# Nanobody replacements at a helix-and-strand site

This site on a eukaryotic ribosomal protein/NADH dehydrogenase domain-containing protein posed a problem of mixed chemistry. Across a helix, several strands and their loops, nonpolar side chains lay among charged ones, and burying a charge is costly unless a partner replaces the water it loses.

Target sequence: MAWRASLSRSVKEIRFLFCQSSPASAPAREFVKKNYADIKTSNPSLPFLVRECSGVEPQLWARYDMGVERCVSLGGLTEAQIDKKLEDLAKAG

Starting nanobody (VHH) sequence: QVQLVESGGGLVQAGGSLRLSCAASGRTSSLSDMGWFRRAPGKEREFVATIQLFLERPLYTDSVKGRFTISRDHAKNTVSLQMNSLRPEDTAVYYCAAMDYDEPPNPEDYYNYWGQGTRVTVSA

All structures and outcomes here were predicted by a structural model and remain unverified by experiment. Residues are numbered sequentially along each chain, without an antibody numbering scheme. Each mutant was made from the best design so far and compared with it.

## CDR1 and CDR2 along the target's strand

The first mutant changed S to G at position 32, in CDR1. The starting design could not be placed reliably on the target, so the serine's contacts were unknown. The predicted effect was to reduce binding. The glycine mutant could not be placed either, leaving no contacts to explain the result, and serine stayed.

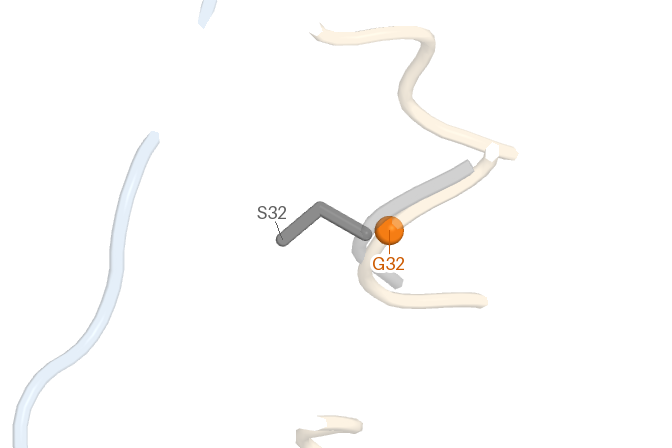
S to G at position 32, with the old binder laid onto the new pose, the old side chain gray and the new residue orange; target residues, otherwise blue, are too distant to be drawn. Each close-up shows one of several predicted models, with close polar atoms joined by dashes; the text goes by what most predictions agree on, which may be fewer bonds.

In CDR2, F to V at position 54 replaced another residue whose contacts were unknown. The model predicted a better binder, and this became the best design so far. The nanobody now took a defined position, with the valine against target V50 and E52. A compact nonpolar side chain may have fitted beside the strand where an aromatic ring was too bulky.

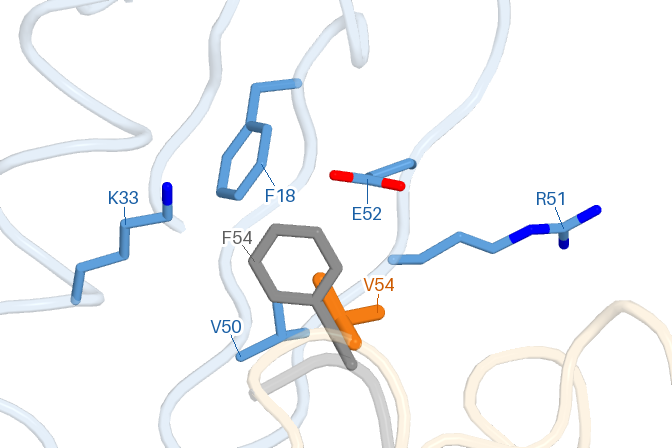
F to V at position 54, with target F18, K33, V50, R51 and E52.

S to E at position 32 replaced a serine that now lay against target L49 and hydrogen-bonded to the backbone of target V50. The expectation from the model was weaker binding, so serine stayed. Glutamate kept both contacts and added a salt bridge to target R51. Among other shifts, however, binder M99 lost target L49 and binder Y101 lost target R15. Accommodating the longer side chain probably cost more than the charge pair returned.

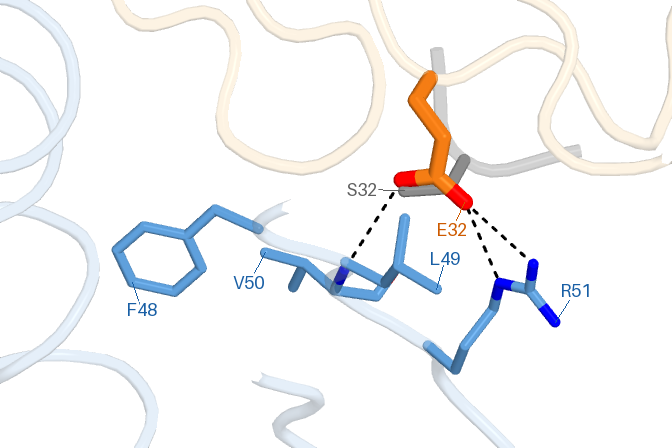
S to E at position 32, with target F48, L49, V50 and R51.

## The target's helix, strand and connecting loop

R to L at position 57, in CDR2, removed an arginine that touched target Y36 and hydrogen-bonded to the backbone of target K33. With leucine introduced, predicted binding improved greatly, and the replacement was carried forward. Leucine nestled against V32, K33 and Y36 of the target helix, while binder L55 traded target Y36 for F18. It probably suited this patch of hydrocarbon and aromatic surface, and removing a positive charge beside a target lysine may also have helped.

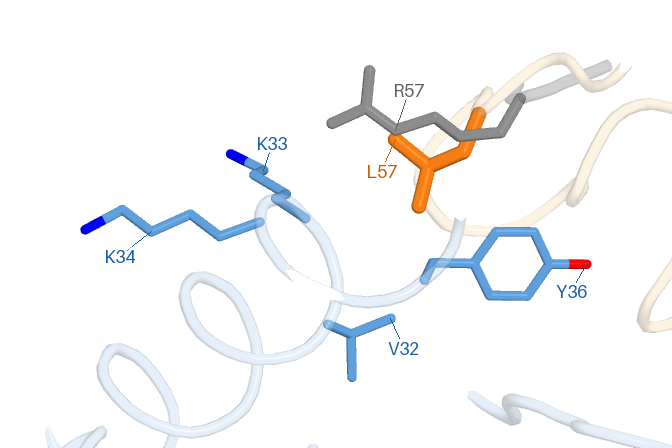
R to L at position 57, with target V32, K33, K34 and Y36.

S to I at position 32 put a nonpolar side chain where serine had met target L49 and the V50 backbone. Its computed effect was to reduce binding, and it was dropped. Isoleucine still touched target L49 but made no hydrogen bond, and binder M99 came away from target P47 and L49. Both the missing hydroxyl and the added bulk may have mattered.

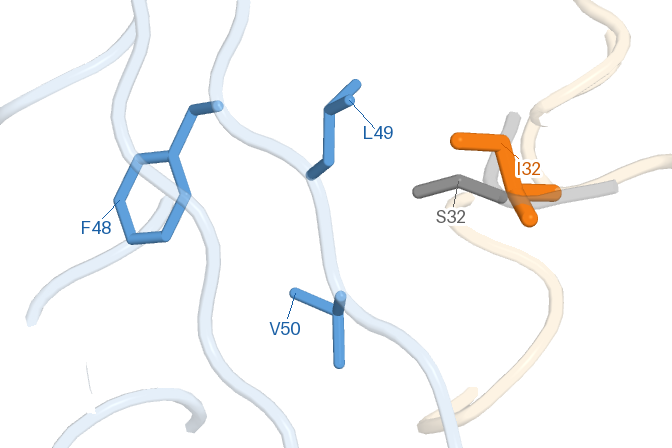
S to I at position 32, with target F48, L49 and V50.

In CDR3, Y to M at position 110 replaced a ring resting on S45 and P47 of a target loop. The result was a better predicted binder, which became the best design so far. Methionine kept those contacts and also reached target L46, although binder M99 lost target P47. A flexible chain may have followed the loop's contour more closely than a rigid ring.

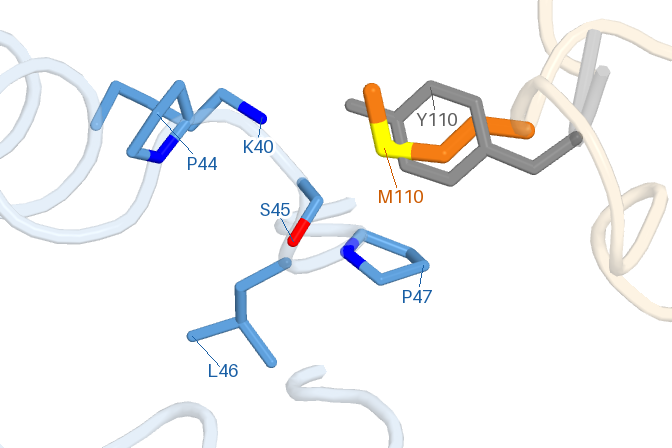
Y to M at position 110, with target K40, P44, S45, L46 and P47.

S to T at position 32 added a methyl group to the side chain lying against target L49 and bonded to the V50 backbone. The model suggested that binding was about unchanged, and serine was kept. Threonine preserved both interactions, though binder S30 lost target R51. A small residue with a hydroxyl seemed to be what this position accommodated.

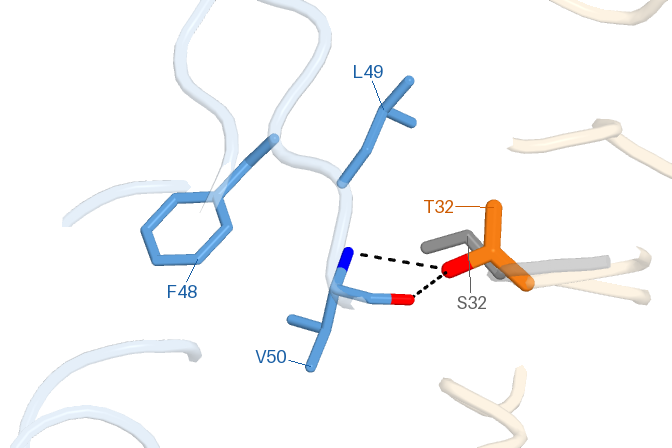
S to T at position 32, with target F48, L49 and V50.

S to N at position 32 offered an amide to the same target partners, L49 and V50. With asparagine in place, predicted binding weakened, so serine remained. Both local contacts survived, but binder S30, V54 and P105 lost target R51, F18 and E13, respectively. As with glutamate, keeping the hydrogen bond was apparently not enough when a larger side chain unsettled the surrounding loops.

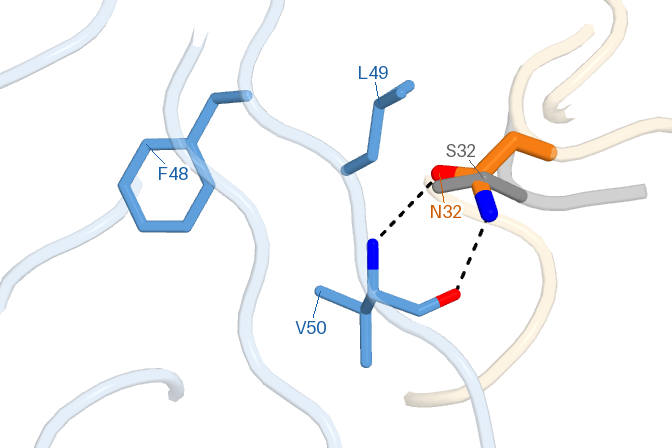
S to N at position 32, with target F48, L49 and V50.

## CDR3 and CDR2 across the strand and helix

D to E at position 102 lengthened a CDR3 side chain that formed a salt bridge with target R51. The modelled effect was to reduce binding, and aspartate stayed. Glutamate only grazed that arginine. Binder Y101 gained a hydrogen bond to it, but binder S30 lost contact with it. Since the charge was unchanged, the salt bridge probably depended on aspartate's shorter reach.

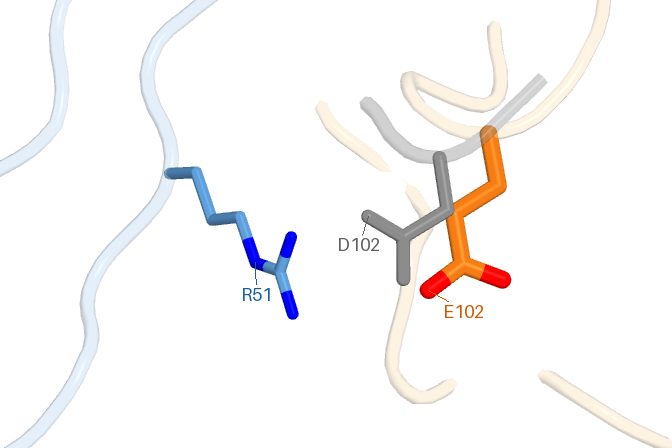
D to E at position 102, with target R51.

L to I at position 59 moved the branch point of a CDR2 side chain lying on target Y36, A37 and K40. The prediction was essentially no change in binding, and leucine was retained. Isoleucine held target Y36 and K40 but not A37, suggesting that this part of the helix tolerated some variation in nonpolar shape.

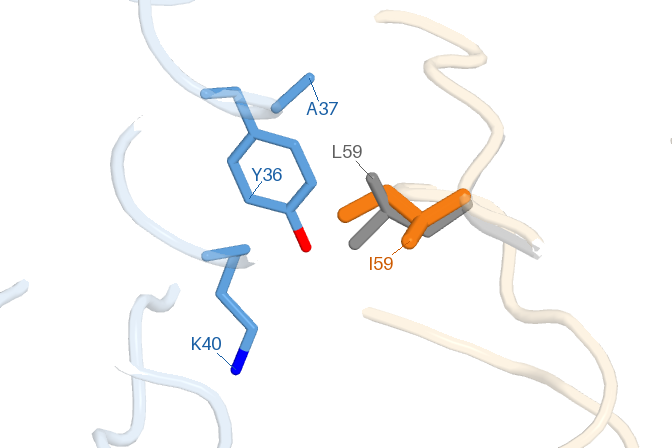
L to I at position 59, with target Y36, A37 and K40.

V to Y at position 54 replaced a valine that by then touched target F18, V50, R51 and E52, and hydrogen-bonded through its backbone to target Q20. The model pointed to weaker binding, so valine stayed. Tyrosine kept target V50, R51 and E52 but lost F18 and the bond to Q20. Together with the earlier phenylalanine, this suggested that a large ring kept CDR2 from seating closely.

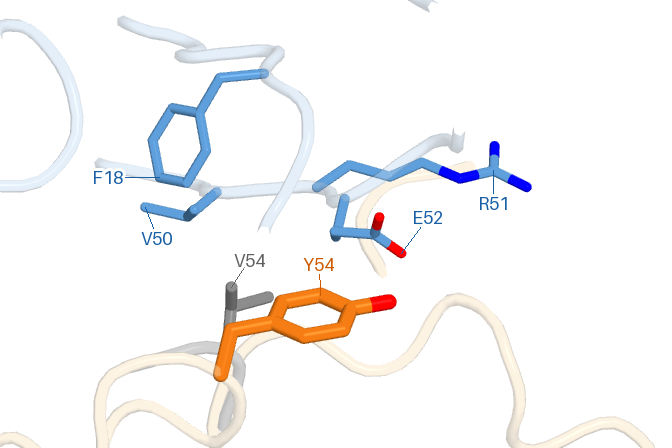
V to Y at position 54, with target F18, V50, R51 and E52.

## The face of the sheet and the neighbouring helix

Y to I at position 101 removed a CDR3 ring that spanned target R15, L49, V50 and R51. Once isoleucine was introduced, computed binding weakened, and tyrosine was kept. The new residue gained a hydrogen bond from its backbone to target R15 but no longer reached V50, and binder S32 lost both of its strand interactions. The broad ring may have helped hold CDR1 in place as well as covering the sheet.

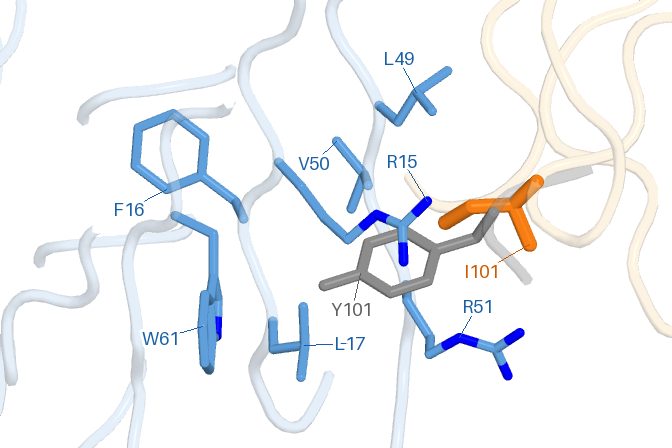
Y to I at position 101, with target residues including R15, L49, V50 and R51.

Y to E at position 101 put a negative charge where the ring had touched both target arginines, L49 and V50. Its predicted effect was to reduce binding, and it was not carried forward. Glutamate touched target L49 and formed a salt bridge with R51, but lost R15 and V50, while binder S30 and S32 lost their hold on the strand. The charge pair apparently could not substitute for the ring's flat surface.

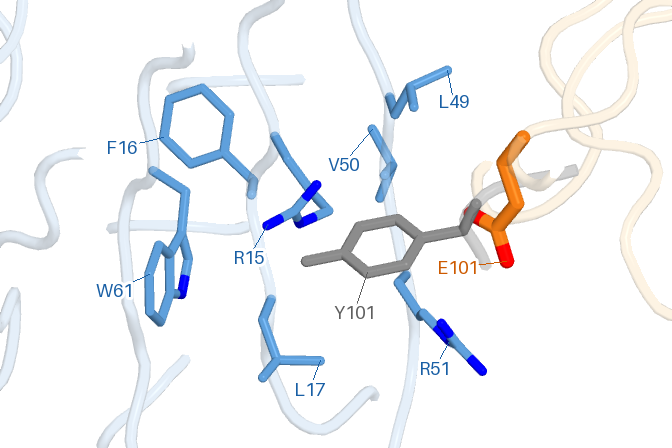
Y to E at position 101, with target residues including R15, L49, V50 and R51.

P to W at position 105 replaced a CDR3 proline that sat against target E13 and P47. This gave a worse predicted binder, so proline remained. Tryptophan left both partners and lay against target R63 instead. It was probably too large for the proline's niche, and the loop may also have missed proline's rigidity.

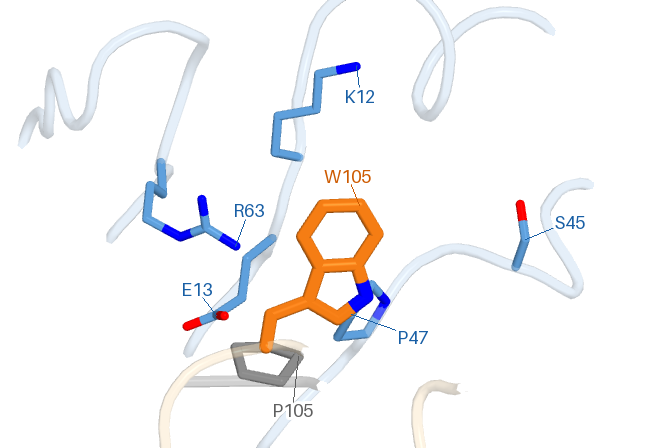
P to W at position 105, with target K12, E13, S45, P47 and R63.

Y to M at position 101 set a flexible nonpolar chain in place of the ring covering target R15, L49, V50 and R51. The model indicated weaker binding, and tyrosine again stayed. Methionine reached only target L49 and R51, and binder S30, S32 and V54 lost target R51, L49 and F18, respectively. Like isoleucine and glutamate, it gave up target V50 and loosened CDR1, which suggested that the ring's breadth mattered.

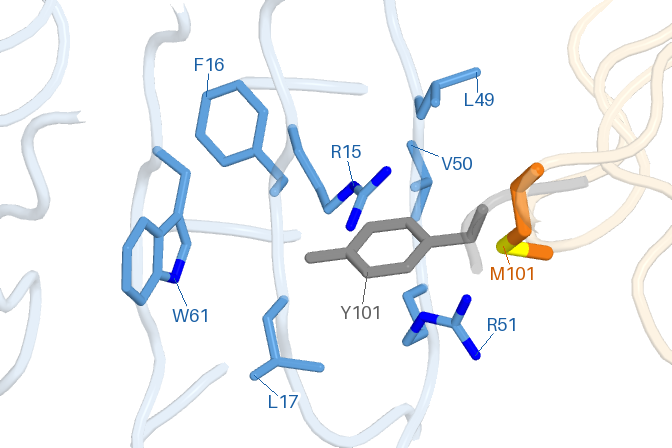
Y to M at position 101, with target residues including R15, L49, V50 and R51.

L to E at position 57 placed an acid where leucine had rested on target V32, K33 and Y36. With glutamate there, predicted binding weakened, and leucine was kept. Glutamate touched only target K33, without forming a salt bridge, and binder L59 lost target Y36. Since arginine had also fared worse than leucine, this patch seemed to prefer a nonpolar partner to either charge.

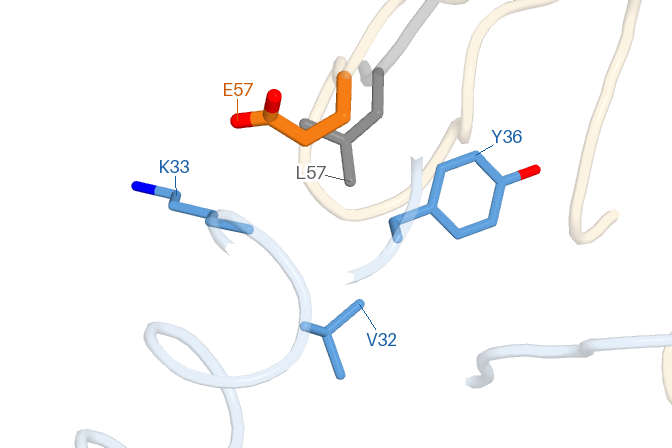
L to E at position 57, with target V32, K33 and Y36.

## The whole interface

The best design overall combined F to V at position 54, R to L at position 57 and Y to M at position 110. It was predicted to bind far better than the start, and its interface was modelled with confidence.

Final sequence: QVQLVESGGGLVQAGGSLRLSCAASGRTSSLSDMGWFRRAPGKEREFVATIQLVLELPLYTDSVKGRFTISRDHAKNTVSLQMNSLRPEDTAVYYCAAMDYDEPPNPEDMYNYWGQGTRVTVSA

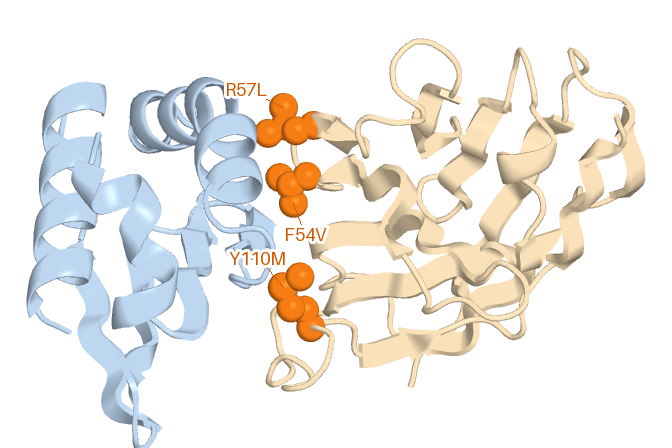
The final complex, with the target pale blue, the binder pale orange and the side chains that differ from the start shown as orange spheres.

The predictions favored nonpolar, nonaromatic side chains at several binder positions: compact V54 beside the strand, L57 and either leucine or isoleucine at 59 on the helix, and flexible M110 on the loop. Against the sheet, they favored serine or threonine at binder position 32 for bonding to the target backbone, the broad ring of Y101, the short acid of D102 for target R51, and compact P105.

They disfavored aromatic rings at binder position 54, either charge at 57, glycine or the larger side chains tried at 32, loss of the ring at 101, a longer acid at 102 and tryptophan at 105. New salt bridges to target R51 did not improve predicted binding when the surrounding packing was lost.